Interviewer: The target is a fimbrial assembly chaperone from Salmonella enterica. Its site consists mostly of strands, with some adjoining loops, and the design facing it is a 63-residue minibinder.

The target sequence is: MRRLWSPRRFFALMGGQKNVLRIIRTGGNLPEDRESLYWLDIKSIPSSNPDNKHNTLMLAVKAEFKLIYRPKALTQKPEEVADRLTWSRQGRTLTVKNPTPYYMNFATLSVGSQKVKAPRYVAPFGNAQYTLPAAASGPIVWSIINDFGGTGPEHKQTP

The starting binder is: EVVRNKFVVSPDAPELTGMLIITDDDEVEIEVERKGKGLVIEIEVTGEDAARYAAFKPRALAQ

A model of the two together, with the target as the first chain:
């Protein structure tokens, strides 16, 4: 059993009133034939301010971003190739294979009437597995988050 | 070409999940400002095809 890791995670801890972060590619050995994934977490820590001492000083605010590097050689988009995902099922285990060089970030995933609550993503040239309820039966329907953060068209595979 | 996106993260919706797609010649600048009890985040992507690669999945504010 292998756990999916996101080892490229950056944290920005905001302690002041205003901060500016710059992200630039400075070289390195990133693959040119597939997307690479990074995570950026921006987290505010409540500052010690007498005016806020008894109100909401205990609340932190967090924003989390997927940063996807897409090499220029990749001229399509995930939503254009999302129909290339293939699915297989054995018992309660649903497996998806992604033969594309794009991260497939699911907006929705269902098997019959059963929705998968947190379908996450499938890495380029990778696979992912889901444990379904035993009663789950019917077509596999999925949609991908498009480049603009919206939901792409639905796709379907019958068992 | 320059694409700017701005959104607000507040205590009643303390997390925001988004997605930013970048390529070789893009530059990304993220400005974070404390505003009241929350954050205002502005993301600027500069590059030849910046509009093509700047994407977010906004979260609905909790009620």

Designer: Every structure and outcome we discuss is a computed prediction, and none comes from an experiment.

Interviewer: Binder V32, in the third strand, rests against target M14 and I42 and pairs its backbone with N19. Is the V32A mutant predicted to be a poorer binder than the parent, meaning the best design so far?

Designer: No, an equivalent one, so the parent stays. Alanine loses target I42 but keeps M14 and the backbone bond, which may be enough here.

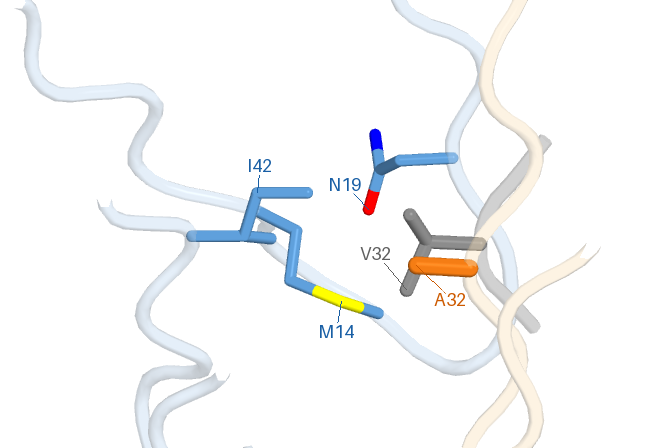
V32A is shown with target M14, N19 and I42, with the old side chain gray, the new one orange and target residues blue. In every panel, a dashed line is a polar contact in that particular model; the discussion ignores those that don't recur across predictions.

Interviewer: Binder L39, in the fourth strand, touches target S44 and V61. Briefly, what does L39A do to binding?

Designer: It has no appreciable predicted effect. Alanine still reaches target V61, though not S44. Contacts come and go elsewhere in the binder and may balance out.

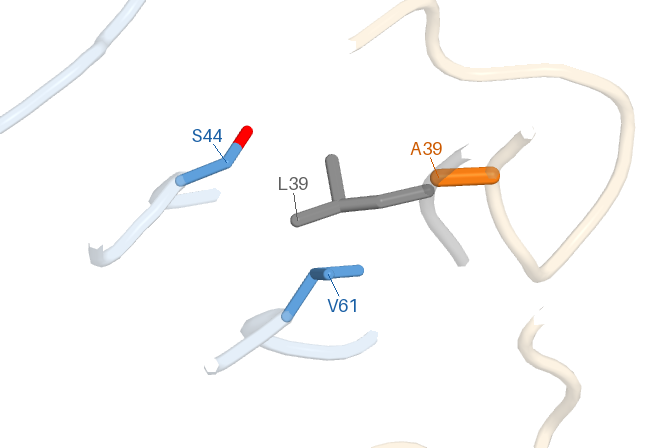
L39A is shown with target S44 and V61.

Interviewer: Binder E29, in the third strand, lies against target V20. Is E29D expected to keep, gain or lose binding?

Designer: It is likely to keep it. The shorter acid gives up target V20 and forms a salt bridge with R22, apparently an even trade.

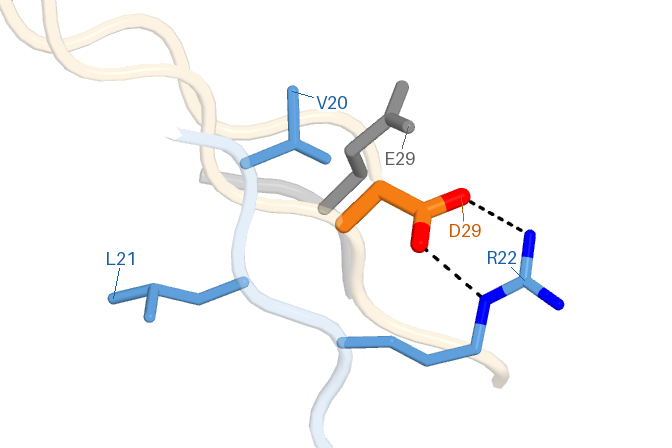
E29D is shown with target V20, L21 and R22.

Interviewer: Binder I21, in the second strand, touches target R70 and D147. Binder D24, in the following loop, forms a salt bridge with target R25, hydrogen-bonds to Y69, rests on Y69 and K72, and sits near the like-charged E32. Should I21E with D24Y be avoided?

Designer: Yes, predicted binding drops sharply. The glutamate touches target I68 and bridges to R70, but approaches the acidic E35 and D147. The tyrosine contacts only target R25. Charge repulsion or the lost hold on target Y69 and K72 could be responsible, but the two replacements cannot be separated.

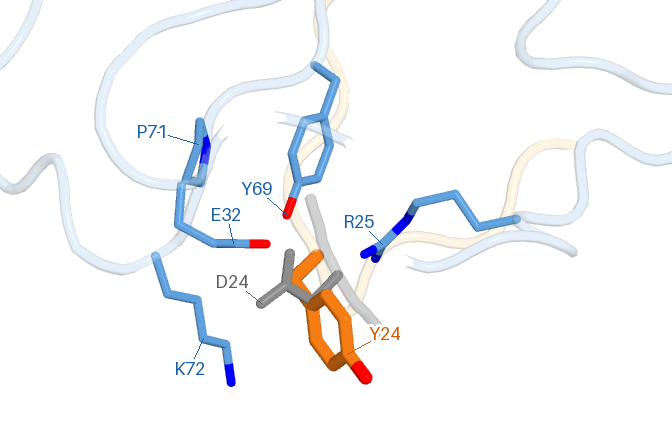
D24Y is shown with target R25, E32, Y69, P71 and K72.

Interviewer: Binder V32 touches target M14 and I42. Along the same strand, binder R34 contacts target Q17 and hydrogen-bonds to the backbones of M14, G16 and I45. Hypothetically, would V32L with R34K make binding worse or better?

Designer: Neither, by prediction. Leucine adds target L21, while lysine keeps M14, Q17 and I45 but loses G16. Both preserve the old chemistry, which probably explains the tolerance.

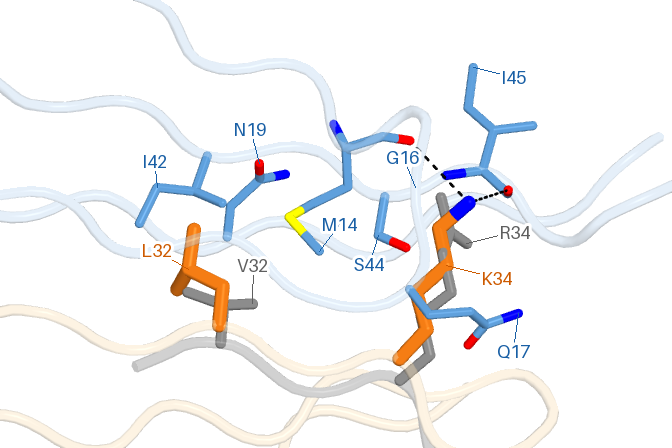
V32L and R34K are shown with target M14, G16, Q17, N19, I42, S44 and I45.

Interviewer: Binder F7, in the first strand, leans on target F65. Is the F7W mutant a poorer binder than the parent?

Designer: No, it is modelled as equivalent. Tryptophan makes no lasting target contact, suggesting that this aromatic pairing is dispensable.

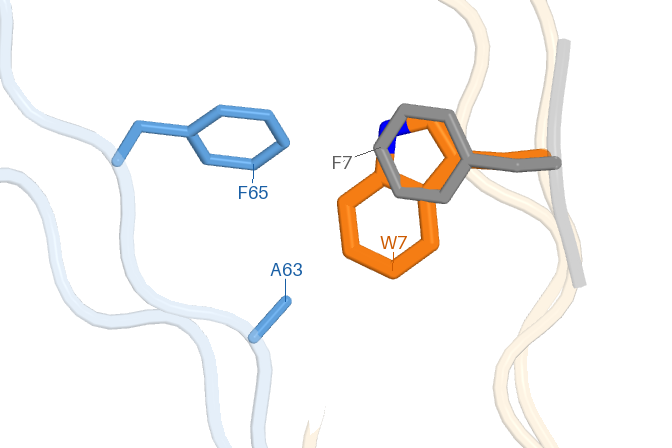
F7W is shown with target A63 and F65.

Interviewer: Binder L16, in the second strand, pairs its backbone with target K62 and E64 and touches A63. In short, how does L16V affect binding?

Designer: Hardly at all, in the prediction. Valine merely grazes target E64, and the contacts do not explain why losing the rest costs so little.

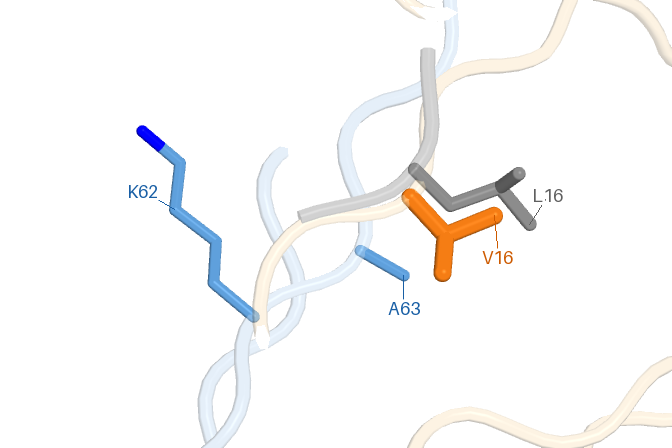
L16V is shown with target K62 and A63.

Interviewer: Binder E27, in the third strand, just brushes target R22. Would you expect E27N to keep, gain or lose binding?

Designer: It is expected to keep it. Asparagine has no stable target partner, so the original charge probably contributes little.

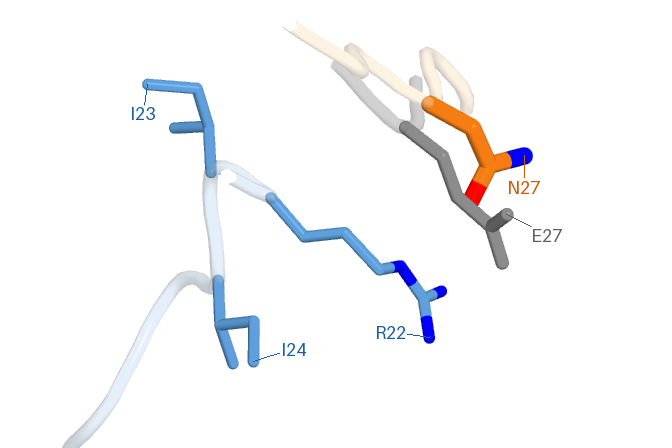
E27N is shown with target R22, I23 and I24.

Interviewer: Binder P14, in a loop, makes a backbone hydrogen bond with target K62. Binder I41, in the fourth strand, lightly touches target A63 and F65. Should P14W with I41H be avoided?

Designer: Yes, predicted binding falls steeply. The mutant cannot be placed reliably on the target, so there are no new contacts to interpret. A bulkier loop residue or a more polar strand residue might disturb the binder's shape, but that is conjecture.

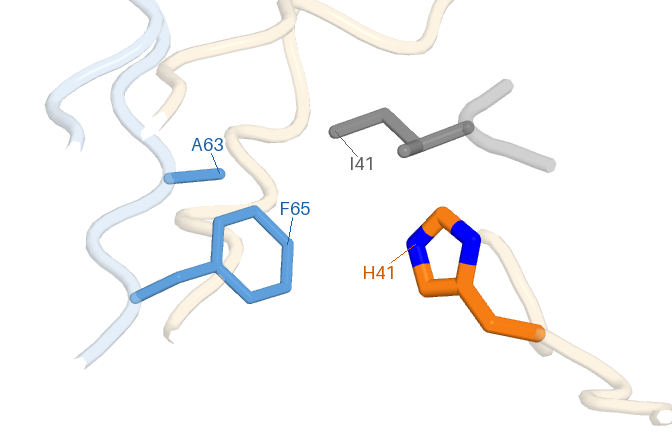
I41H is shown with target A63 and F65, with the mutant laid onto the parent's pose.

Interviewer: Suppose binder P14, with its backbone bond to target K62, changes alone. Would P14M make binding worse or better?

Designer: Worse, by prediction. Methionine keeps that bond, so the local contacts offer no explanation. Proline's rigid ring may help shape the loop leading into the second strand.

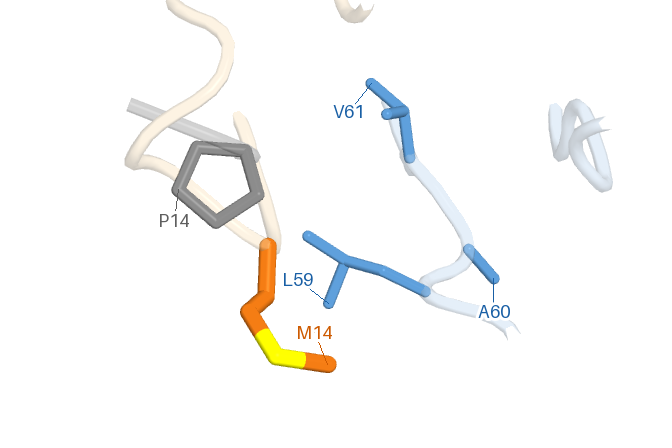
P14M is shown with target L59, A60 and V61.

Interviewer: In the second strand, binder G18 pairs with the backbones of target E64 and K66, and binder M19 touches target K66, I68 and I145. Is the mutant with G18K and M19N a poorer binder than the parent?

Designer: Yes, it is predicted to be poorer. Lysine keeps the backbone bonds and touches target F65, while asparagine retains only K66. Crowding at binder position 18 or reduced packing at 19 could each account for it.

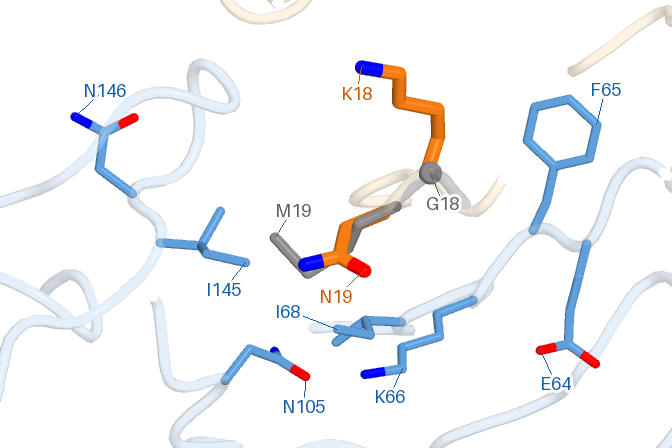
G18K and M19N are shown with target E64, F65, K66, I68, N105, I145 and N146.

Interviewer: Binder V9, in the first strand, touches target V61, and the binder's loop residue D25 forms a salt bridge with target K72. Briefly, what do V9W and D25Q together do to binding?

Designer: They are predicted to impair it greatly. Tryptophan still meets target V61, but glutamine scarcely reaches K72, and binder P14 loses its backbone bond. The added bulk, the missing charge or both may be the cause.

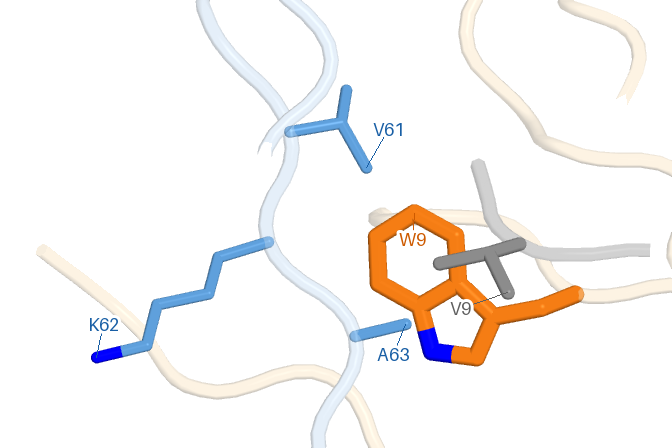
V9W is shown with target V61, K62 and A63.

Interviewer: Back at binder G18, which pairs with target E64 and K66, is G18P expected to keep, gain or lose binding?

Designer: It is likely to lose binding. Proline touches target F65 and keeps the bond to K66, but not to E64. Binder P14 and L16 lose their backbone bonds too. Proline has no amide hydrogen to donate and restricts the backbone, so it probably distorts this stretch of strand.

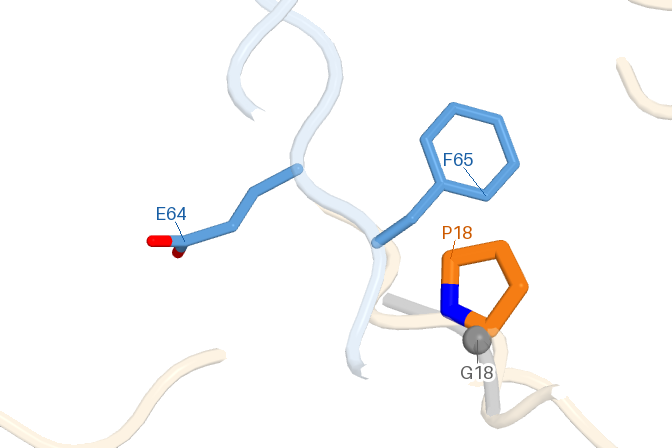
G18P is shown with target E64 and F65.

Interviewer: The parent is still the starting design. Its L20, in the second strand, pairs with target K66 and I68 and rests on L67. Should L20I be avoided?

Designer: No, it boosts predicted binding, and this mutant becomes the parent. Isoleucine keeps those contacts and adds target F65, while binder I22 gains target L67, although some packing is lost elsewhere. A side chain that branches near the backbone favors strands and may fit this hydrophobic patch better.

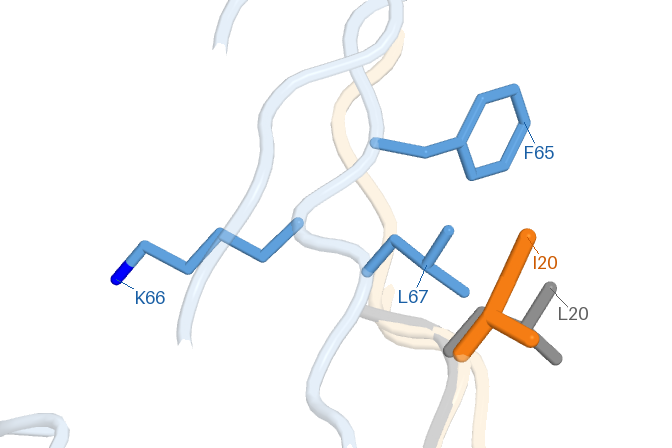
L20I is shown with target F65, K66 and L67.

Interviewer: In this parent, binder M19 lies against target K66 and I68. Hypothetically, would M19E make binding worse or better?

Designer: Better, by prediction, so M19E is carried forward with L20I. Glutamate keeps both contacts, reaches target N105 and forms a salt bridge with K66. It seems long enough to preserve the packing while supplying a complementary charge.

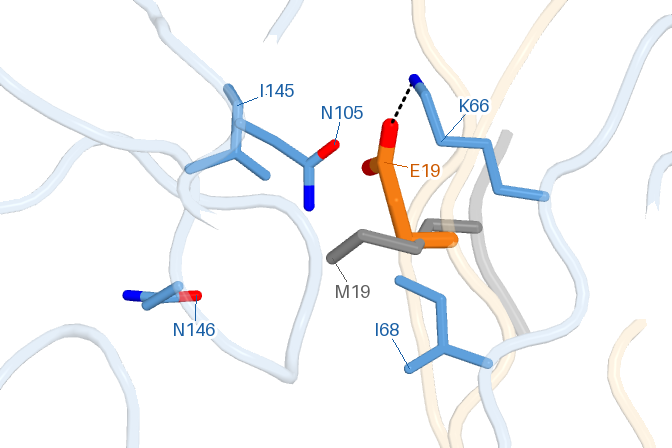
M19E is shown with target K66, I68, N105, I145 and N146.

Interviewer: Binder R52, in the helix, makes glancing contact with target F148. Is the R52V mutant a poorer binder than the parent?

Designer: Yes, far poorer in the prediction, so arginine stays. Valine has no persistent target contact, binder E19 loses target I68, and binder E48 loses a salt bridge with target K72. The faint original contact does not explain so large a drop. Valine suits helices poorly and might unsettle this one.

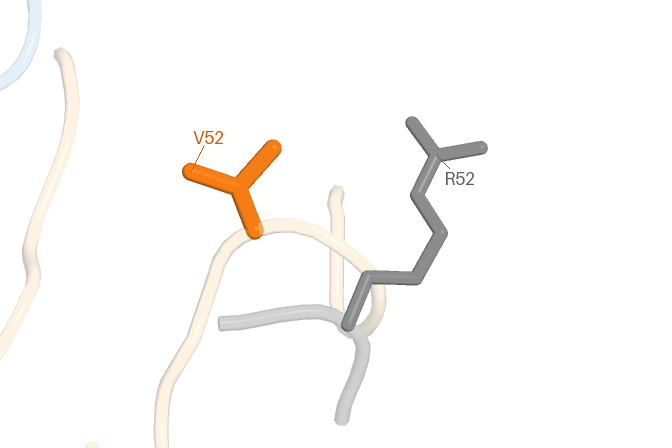
R52V is shown with the parent laid onto the mutant's pose and no target residue close enough to draw.

Interviewer: Binder E1, at the chain's start, has no regular target contact. Binder D24 engages target R25, Y69 and K72, near the acidic E32. In short, what do E1M and D24E together do to binding?

Designer: They are predicted to improve it, and both are kept. Methionine makes no stable target contact either. Glutamate gives up the bonds to target R25 and Y69, but rests on Y69, P71 and K72, hydrogen-bonds to the K72 backbone and is no longer close to E32. Its longer reach is a plausible reason, though neither replacement appears alone.

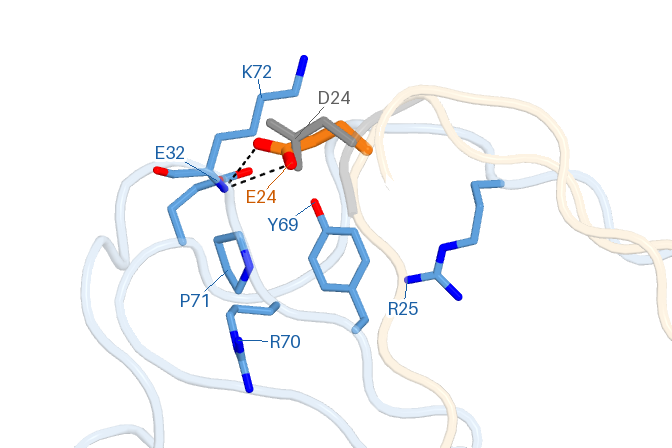
D24E is shown with target R25, E32, Y69, R70, P71 and K72.

Interviewer: Which design is best overall?

Designer: The one carrying E1M, M19E, L20I and D24E. It is predicted to bind far better than the start, and its interface is modelled with confidence.

Its sequence is: MVVRNKFVVSPDAPELTGEIIITEDDEVEIEVERKGKGLVIEIEVTGEDAARYAAFKPRALAQ

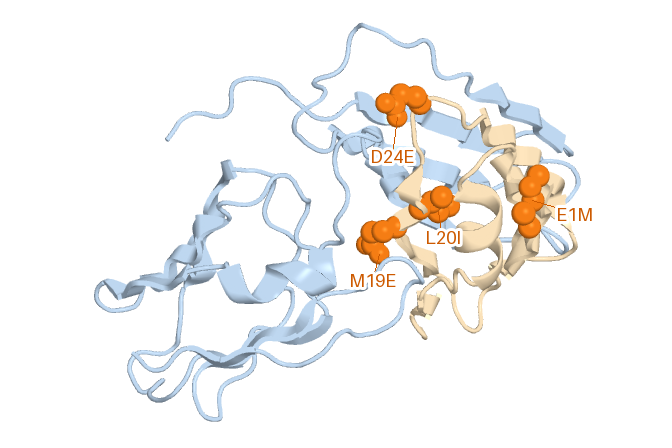
The final complex is shown with the target pale blue, the binder pale orange and the side chains that differ from the start as orange spheres.

Interviewer: What does this target want from a binder?

Designer: The predictions favor backbone pairing along two stretches: the binder's second strand and the loop before it with target K62 to R70, and its third strand with target Q17 to I23. On the second strand, they favor isoleucine at binder position 20 against target F65 and L67, and glutamate at 19 beside target K66. In the best design, the binder's acidic E24 and D25 hold target K72, while its I21 lies against target I68, R70 and D147.

They also favor keeping binder P14, G18 and R52, the last of which forms a salt bridge with target D147 in the final model. Binder positions 7, 16, 27, 29, 32, 34 and 39 tolerate the replacements discussed, without gain. The predictions argue against methionine at 14, proline at 18 and valine at 52. They also disfavor I21E with D24Y, P14W with I41H, G18K with M19N, and V9W with D25Q, though those warnings apply to each pair as a whole.